The target was an IS200/IS605 family transposase from Bacteroidales.

Target sequence: MSYTNLLYHIIFRTKDSLKTINLVNAPLLYNYIFGICRNKSCKLYRIGGVTDHIHIFAGLPPTLCVSDFVKLIKTESNKFMKNHRTEFPKFGGWGTGYCALTYSSRDREMIINYIKQQPEHHLGLGYADELRELLEENDVSYNLDYFDKD

Starting nanobody binder, numbered sequentially along the chain: QVQLVESGGGLVQAGGSLRLSCAASRRPPLIRNLAWFRQAPGKEREFVAKINWRSGSTTYGDSVKGRFTISRDKGKNTVYLQMDSLKPEDTAVYYCAALFTSRGYIRASDAAYWGQGTQVTVSS

Folding the sequences together gives this model.
């Protein structure tokens, strides 16, 4: 019997960081992603974001690699938003790549609260600044020349 | 959970100095700034100073600039406020706050966590 608690904070942006997610209708997107998580035996703890990126905090089963999970989320949510043009009139796709960071269960509530505060957090701050801070805090190396490019 | 505990408050004469400490119960992930706010009787909480936890960059409120110094000790999960040239107008409860935002302009509504506060009284 194997026992796992694999908690991922996952972040990815819209294509070219364009502000294309309507925040009033974003809960429809979040509910759709929740359904994907349930179908893949992932426990969604929190999803949130702003007009140009989203945050997902979820527990993944050991049999699902994070790259497959993110690809599934991007593929299905892209189709969802393009099929709901009234609610998401500006959405033109997701950007290339993603950030995925793991955390212990001790930090779960803090990550949830961080995601809840995304609209306030981004008053005057962009995706690139937030991502750089997260990568540096978690000792992830990055190349600035490729940081925000698709 | 993250708990913030302030200490170092007390009674001091005008022109004197005090050093406040704010200890965090553990290293807080995702906290970008630690800040001091103060609240005088009958007034709203006023921004005093903040420090970016990672970079050490500091910002001060206009009323304390040049007199107060904020610093941190990452090893002790502690932020300090050195208060010099104290005035009776500095009398307040001083609160430590932890913020997820790295934004330069900070309001009390931006705080994710608050300490319980420590009283500073400056007599004439």
């Amino acid at each position: 019997m194997s026992y796992t608690n694999l908690l991922y904070h996952i972040i990815f942006r819209t294509k070219d960081s364009l502000k294309t997610i309507n925040l009033v209708n974003a809960p429809l997107l979040y509910n759709y992603i929740f359904g994907i998580c349930r179908n893949k035996s992932c426990k969604l703890y929190r999803i949130g974001g702003v007009t140009d990126h989203i945050h997902i905090f979820a527990g993944l089963p050991p049999t699902l690699c994070v790259s497959d999970f993110v690809k599934l989320i991007k593929t299905e949510s892209n189709k969802f938003m393009k099929n709901h043009r009234t609610e998401f009139p500006k959405f033109g796709g997701w950007g290339t790549g993603y950030c995925a960071l793991t955390y212990s269960s001790r930090d779960r509530e803090m990550i949830i609260n961080y995601i809840k505060q995304q609209p306030e957090h981004h008053l005057g701050l962009g995706y690139a600044d937030e991502l750089r801070e997260l990568l540096e805090e978690n000792d992830v190396s990055y190349n600035l020349d490729y940081f925000d490019k698709d | 959970q993250v708990q913030l505990v302030e200490s170092g408050g007390g009674l001091v004469q005008a022109g004197g100095s005090l050093r406040l400490s704010c200890a965090a119960s553990r290293r807080p992930p995702l906290i970008r700034n630690l800040a001091w706010f103060r609240q005088a009787p009958g007034k709203e909480r006023e921004f005093v100073a903040k420090i970016n936890w990672r970079s050490g960059s500091t910002t001060y409120g206009d009323s304390v600039k040049g007199r107060f110094t904020i610093s941190r000790d990452k090893g002790k999960n502690t932020v300090y406020l050195q208060m010099d040239s104290l005035k009776p107008e500095d009398t307040a409860v001083y609160y430590c706050a932890a913020l997820f935002t790295s934004r330069g302009y900070i309001r009390a509504s931006d705080a994710a966590y608050w300490g319980q506060g420590t009283q500073v009284t400056v007599s004439s």

All structures and effects on binding described here were computed by a predictive model, and none was measured.

The first variant swapped Arg26 to Glu in the binder's CDR1, and predicted affinity was far lower. Arg26 had formed a salt bridge with target Asp107, despite lying near the target's positively charged Arg106. The variant could not be placed reliably on the target, but repulsion between Glu26 and Asp107 was a plausible cause. The starting design remained the baseline.

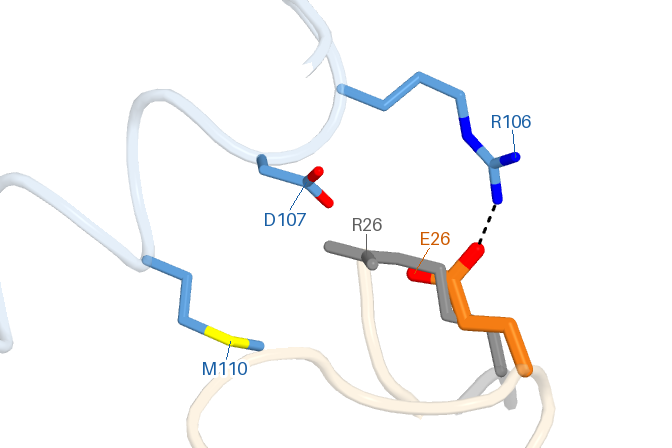
Arg26 to Glu near target Arg106, Asp107 and Met110, with the old side chain in gray, the new one in orange and target residues in blue. In every panel, a dashed line is a polar contact in that particular model; a bond that most other predictions lack is treated as absent in the text.

Swapping Pro28 to Asn in CDR1 and Tyr113 to Leu in CDR3 gave a far poorer predicted binder. Both original residues had rested against target Met110, so weaker hydrophobic cover of this helical residue may have been responsible. No dependable pose emerged, and neither swap was kept.

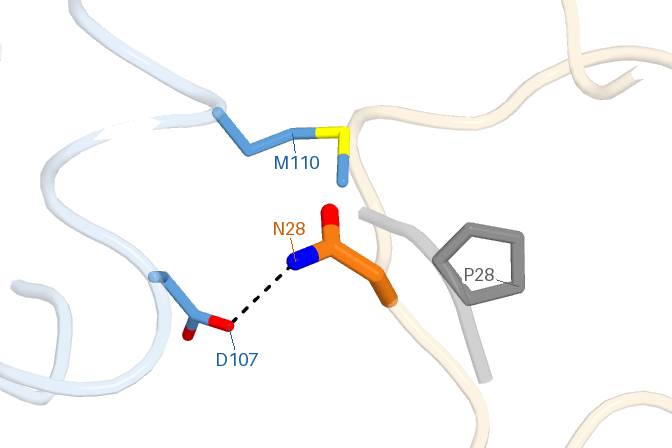
Pro28 to Asn, with target Asp107 and Met110.

Pro28 to Leu alone was predicted to be advantageous and became the baseline. Leucine only grazed target Met110 and Glu137, whereas proline had lain against Met110, and binder Arg103 lost its packing with target Leu125. These contacts did not explain the gain.

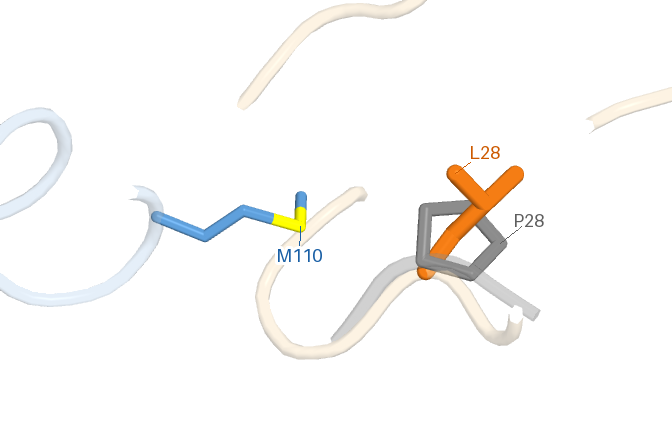
Pro28 to Leu beside target Met110.

With Pro29 to Ile and Leu34 to Met in CDR1, and Ser55 to Tyr in CDR2, the modelled interaction got stronger. Ile29 kept proline's contacts with target Asp107 and Met110 and also reached Tyr103 and Ile111, a largely hydrophobic patch suited to a branched aliphatic side chain. Tyr55 hydrogen-bonded to target Glu136, where serine had made no lasting contact. Position 34 had no stable target contact before or after. The individual contributions could not be separated, and all three swaps entered the baseline.

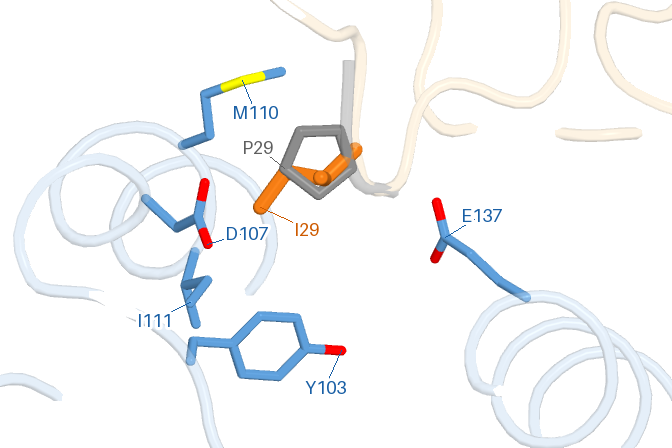
Pro29 to Ile among target Tyr103, Asp107, Met110, Ile111 and Glu137.

Ser102 to Ala in CDR3 lowered predicted affinity and was not adopted. Serine's hydrogen bond to target Glu133 gave way to a backbone-to-backbone hydrogen bond with Leu123 and packing against Leu125. Binder Arg32 gained contacts with target Tyr114 and Leu125 but lost its packing with Glu133 and its salt bridge to Glu137, while binder Arg54 stopped packing against Glu136. The new contacts apparently did not make up for the looser hold on the target's acidic helix.

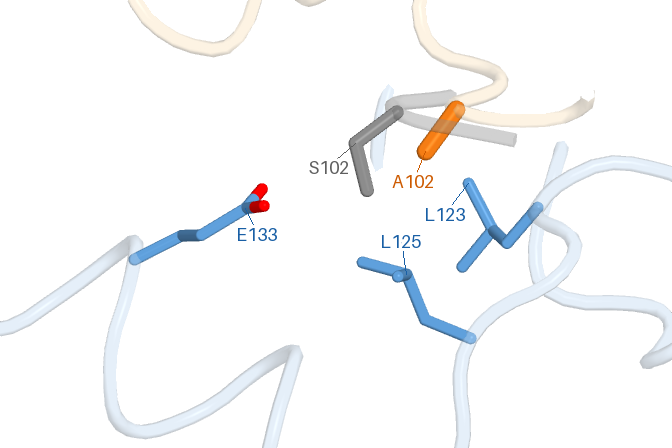
Ser102 to Ala, with target Leu123, Leu125 and Glu133.

Asn52 to Arg in CDR2 was predicted to be tolerated, with essentially no change, and the baseline stayed as it was. Unlike asparagine, which had no persistent target contact, arginine formed a salt bridge with target Glu133. However, binder Ser102 lost its hydrogen bond to the same glutamate, suggesting that one partner had simply replaced another.

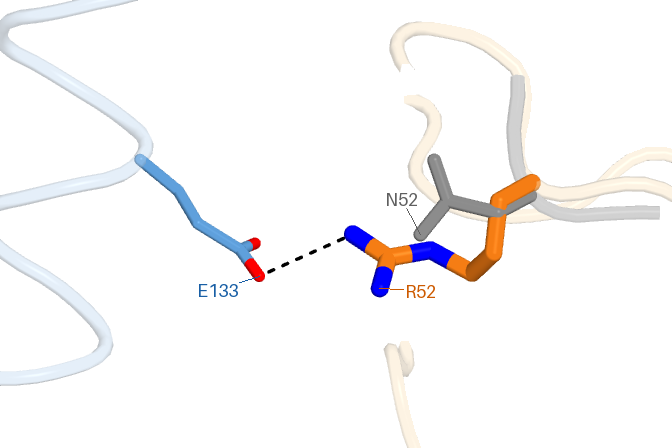
Asn52 to Arg beside target Glu133.

The combination of Tyr55 to His, Phe100 to Ile and Ser102 to Thr was predicted to be severely damaging and was discarded. His55 did not retain the hydrogen bond to target Glu136. In CDR3, Ile100 touched target Tyr114 and Gln117 but no longer Asn113, and Thr102 lay against Leu125 instead of bonding to Glu133. Binder Arg32 also lost its salt bridge to target Glu137. Any of these losses could have contributed.

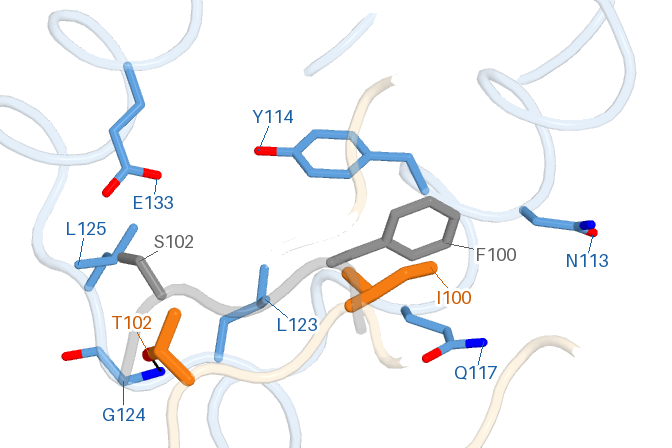
Phe100 to Ile and Ser102 to Thr, with target Asn113, Tyr114, Gln117, Leu123, Leu125 and Glu133.

Phe100 to Leu by itself made the modelled interaction much weaker and was rejected. Leucine still contacted target Asn113, Tyr114 and Gln117 and added a backbone hydrogen bond with His121. Elsewhere, binder Arg32 and Arg54 shifted partners, and the salt bridge from Arg32 to target Glu137 disappeared. The contacts did not readily account for so large a drop, although a flat aromatic ring may fit this helix face more closely than leucine does.

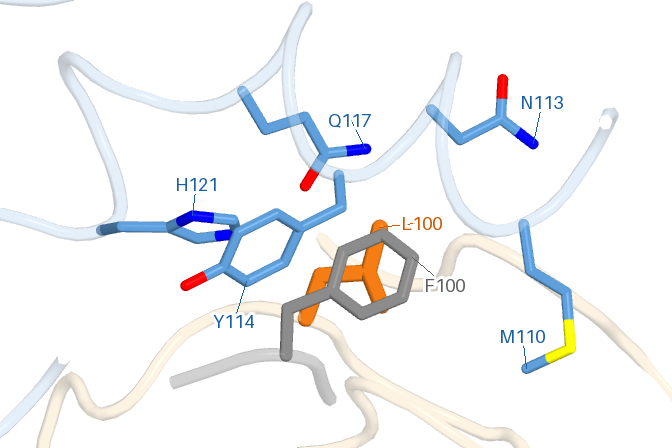
Phe100 to Leu against target Met110, Asn113, Tyr114, Gln117 and His121.

A variant with Ser102 to Ala and Arg103 to Ala was a poorer predicted binder and was set aside. Ala102 and binder Arg32 behaved as in the earlier alanine variant. Arg103 had hydrogen-bonded to the backbone of target Glu120 and Leu123 and lain against Leu125, whereas Ala103 only brushed Leu123 and Gly124. The bond from binder Tyr55 to target Glu136 was also lost. Since Ala102 alone had caused a comparable decline, Arg103 did not appear essential.

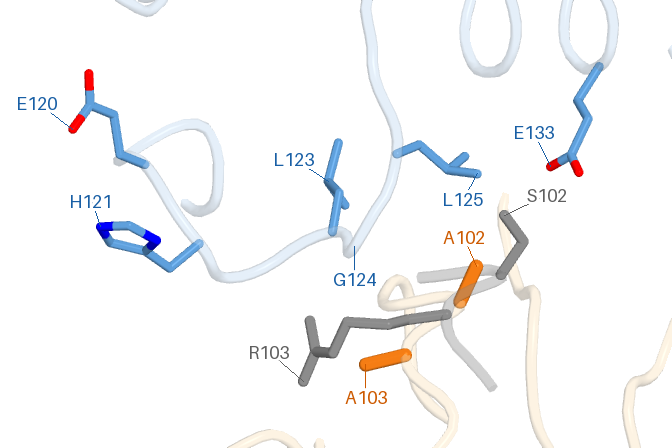
Ser102 to Ala and Arg103 to Ala, with target Glu120, His121, Leu123, Gly124, Leu125 and Glu133.

Predicted affinity fell sharply when Arg54 to His in CDR2 was paired with Ser102 to His, so neither was retained. Arg54 had lain along target Glu136 and hydrogen-bonded to its backbone, and Ser102 had bonded to Glu133. The variant's position on the target was uncertain. Histidine, shorter than arginine and mostly uncharged, might have served this acidic surface poorly at position 54, or been too bulky at 102.

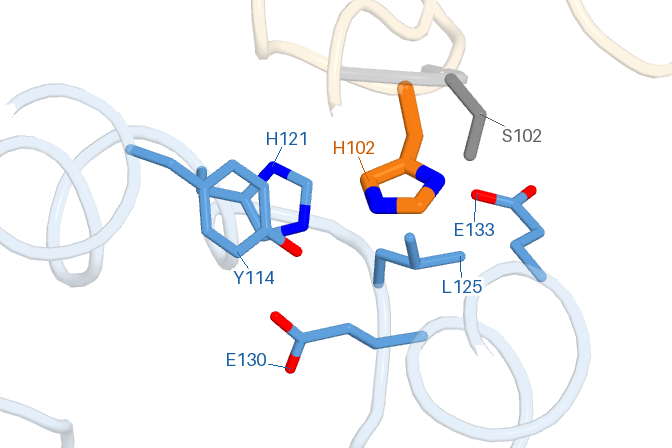
Ser102 to His near target Tyr114, His121, Leu125, Glu130 and Glu133.

Together, Arg26 to Ser and Leu30 to Phe in CDR1 and Thr101 to Asn in CDR3 were expected to hurt binding greatly and were dropped. Ser26 lost arginine's contacts with target Arg106, although binder Arg27 gained a salt bridge to Asp107. Phe30 kept leucine's contacts with target Ile111, Tyr114 and Glu137 and extended to His9, Tyr103, Met110 and Leu134, while binder Ile29 lost touch with Ile111. Position 101 remained marginal. The larger ring may have crowded its neighbor, but the loss of Arg26 was an equally plausible cause.

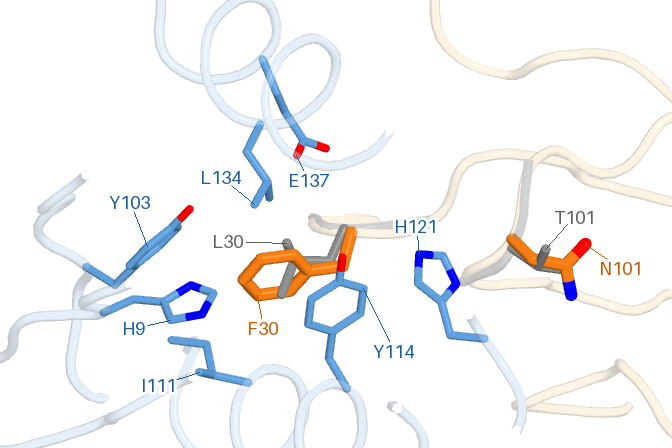
Leu30 to Phe and Thr101 to Asn, with target His9, Tyr103, Ile111, Tyr114, His121, Leu134 and Glu137.

Leu30 to Asp, Tyr55 to Leu and Phe100 to Asp produced a far poorer predicted binder, which was not pursued. No trustworthy pose was found. The aspartates put negative charge where hydrophobic side chains had covered target Ile111 and Tyr114, which was probably costly, and leucine had no hydroxyl to replace the bond from Tyr55 to target Glu136.

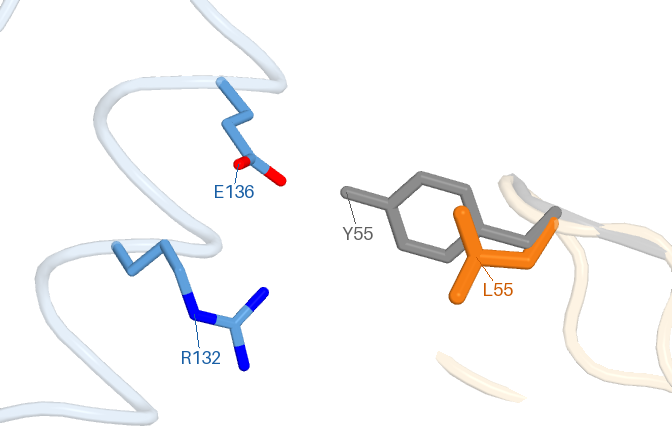
Tyr55 to Leu, laid onto the earlier design's pose, with target Arg132 and Glu136.

The modelled interaction became much weaker with Phe100 to Val and Arg107 to Lys in CDR3, leaving the baseline unchanged. Valine reached target Tyr114 and Gln117 but not Asn113, and Lys107 lost arginine's faint contact with target Leu123. Binder Ile29, Tyr55 and Ser102 let go of target Ile111, Glu136 and Glu133, respectively, though Ser102 now met Leu125. The smaller side chain at 100 was the likelier cause, given the leucine result, but it was not isolated.

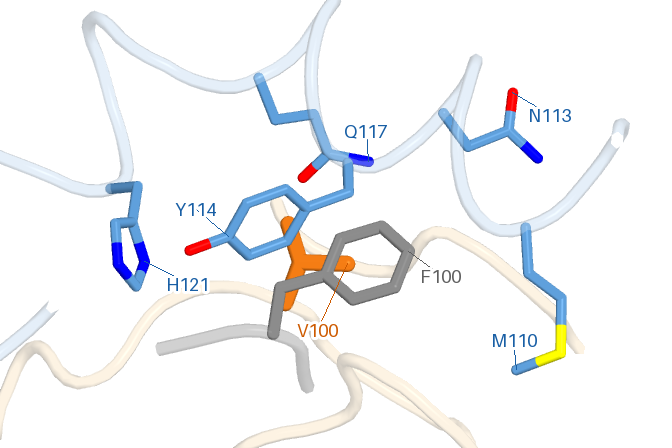
Phe100 to Val, with target Met110, Asn113, Tyr114, Gln117 and His121.

Tyr55 to Glu, Phe100 to Val and Ser102 to Arg together gave far lower predicted affinity and were not carried forward. Arg102 formed a salt bridge with target Glu133 and lay against Leu125. Val100 added a backbone hydrogen bond with target His121 but again missed Asn113. Glu55 lost the bond to target Glu136, which would be expected to repel it, and binder Arg54 no longer packed there. The new salt bridge evidently did not offset the other changes.

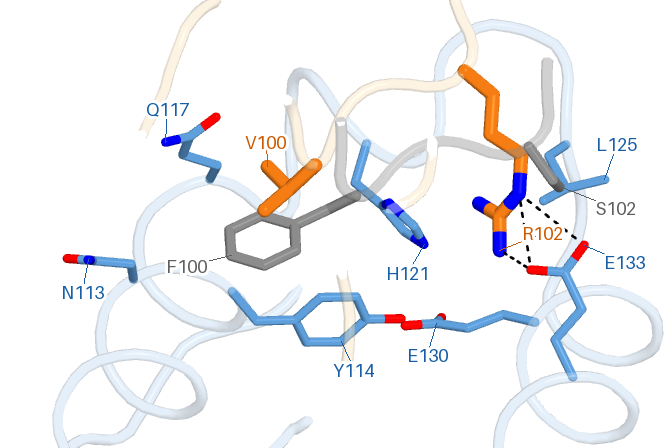
Phe100 to Val and Ser102 to Arg, with target Asn113, Tyr114, Gln117, His121, Leu125, Glu130 and Glu133.

Combining Asn52 to Arg with Ser102 to Ala raised predicted affinity, and both swaps joined the baseline. Arg52 formed its salt bridge with target Glu133, while Ala102 made the backbone hydrogen bond with Leu123 and nestled against Leu125. Binder Arg32 again gained target Tyr114 and Leu125, at the expense of packing with Glu133 and the salt bridge to Glu137. Separately, these swaps had been neutral and damaging, respectively. Together they appeared complementary, with Arg52 taking over Glu133 and freeing position 102 to engage the Leu123 to Leu125 stretch.

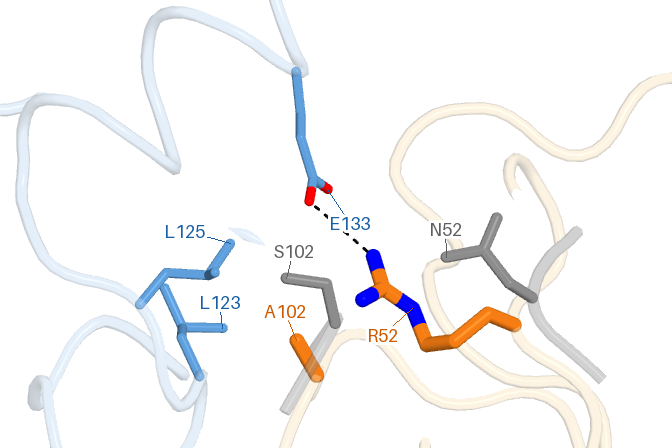
Asn52 to Arg and Ser102 to Ala, with target Leu123, Leu125 and Glu133.

On this baseline, Phe100 to Asn was predicted to be highly damaging and was rejected. Asparagine hydrogen-bonded to target Gln117 and touched Tyr114 and His121, but lost phenylalanine's packing against Asn113 and Gln117. A small polar group seemed unable to replace the ring's broad nonpolar surface.

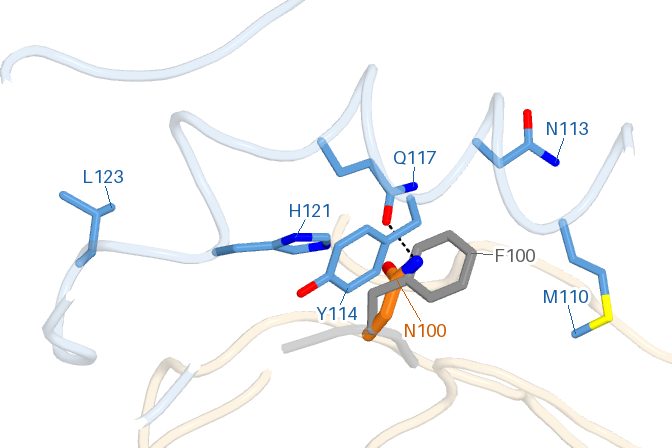
Phe100 to Asn, with target Met110, Asn113, Tyr114, Gln117, His121 and Leu123.

A variant carrying Arg52 to Gln, Phe100 to Tyr and Arg103 to Glu was a much poorer predicted binder and was not kept. Gln52 lost the salt bridge to target Glu133. Tyr100 preserved the ring's contacts, adding target His121 and a hydrogen bond to the Met110 backbone, and Glu103 settled against Leu123, which arginine had only skimmed. Binder Leu30 and Arg54 gained contacts with target Leu134 and Glu137, respectively, but lost backbone hydrogen bonds to the acidic helix. Reduced positive charge was a plausible cause, so tyrosine itself could not be judged.

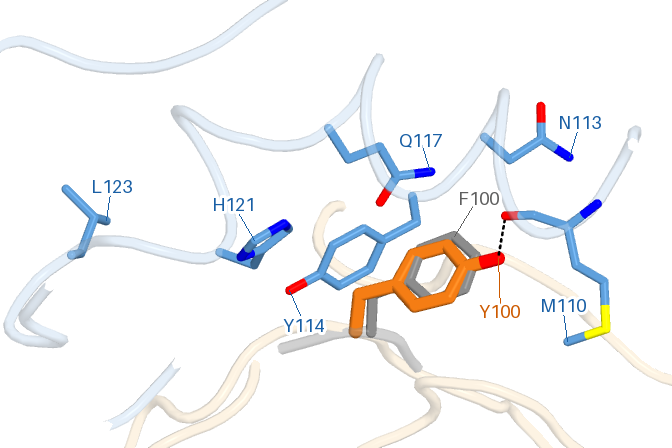
Phe100 to Tyr, with target Met110, Asn113, Tyr114, Gln117, His121 and Leu123.

Arg52 to Asp lowered predicted affinity steeply and was not adopted. The salt bridge to target Glu133 vanished, aspartate found no stable partner, and binder Arg32 lost its contacts with target Tyr114 and Leu125. A negative charge facing the acidic helix probably disturbed the surrounding interface as well.

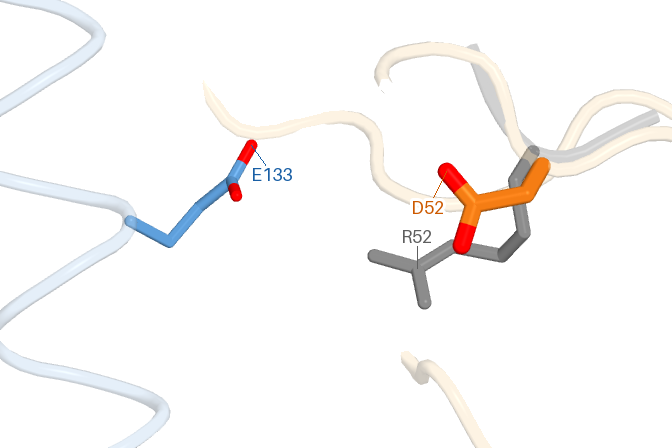
Arg52 to Asp near target Glu133.

The best design overall carried Pro28 to Leu, Pro29 to Ile, Leu34 to Met, Asn52 to Arg, Ser55 to Tyr and Ser102 to Ala. It was a far better predicted binder than the starting design, and its interface was modelled with confidence.

Final sequence: QVQLVESGGGLVQAGGSLRLSCAASRRLILIRNMAWFRQAPGKEREFVAKIRWRYGSTTYGDSVKGRFTISRDKGKNTVYLQMDSLKPEDTAVYYCAALFTARGYIRASDAAYWGQGTQVTVSS

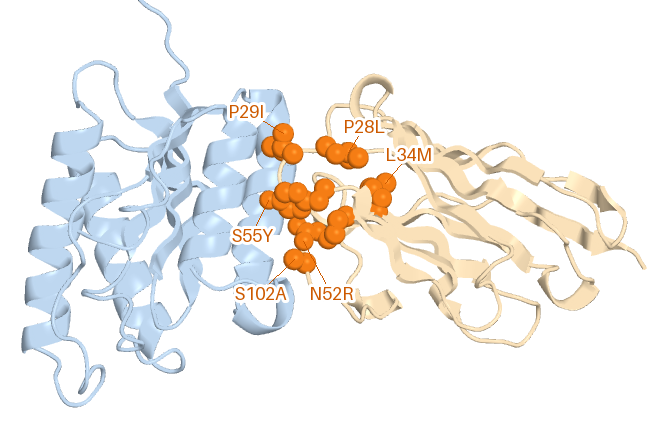
The final complex, with the target in pale blue, the binder in pale orange and the side chains that differ from the start as orange spheres.

The predictions favored a binder that combined hydrophobic cover of one target helix with positive charge toward another. On the first, binder Ile29 and Leu30 covered the patch around target Met110, Ile111 and Tyr114, while Arg26 paired with Asp107 at its edge. Phenylalanine was preferred at binder position 100, against target Asn113, Tyr114 and Gln117. Leucine and asparagine there each cost heavily, and no variant replacing it improved the prediction.

On the acidic helix, the predictions favored binder Arg32 and Arg52 at target Glu133, with Arg54 and the hydrogen-bonding Tyr55 at Glu136. A small alanine at binder position 102 suited target Leu123 and Leu125, but was expected to help only when Arg52 was present. The changes to avoid were acidic side chains at binder positions 26 and 52, smaller or nonaromatic residues at 100, and, less certainly, charge in the hydrophobic patch or loss of the partners of target Glu136.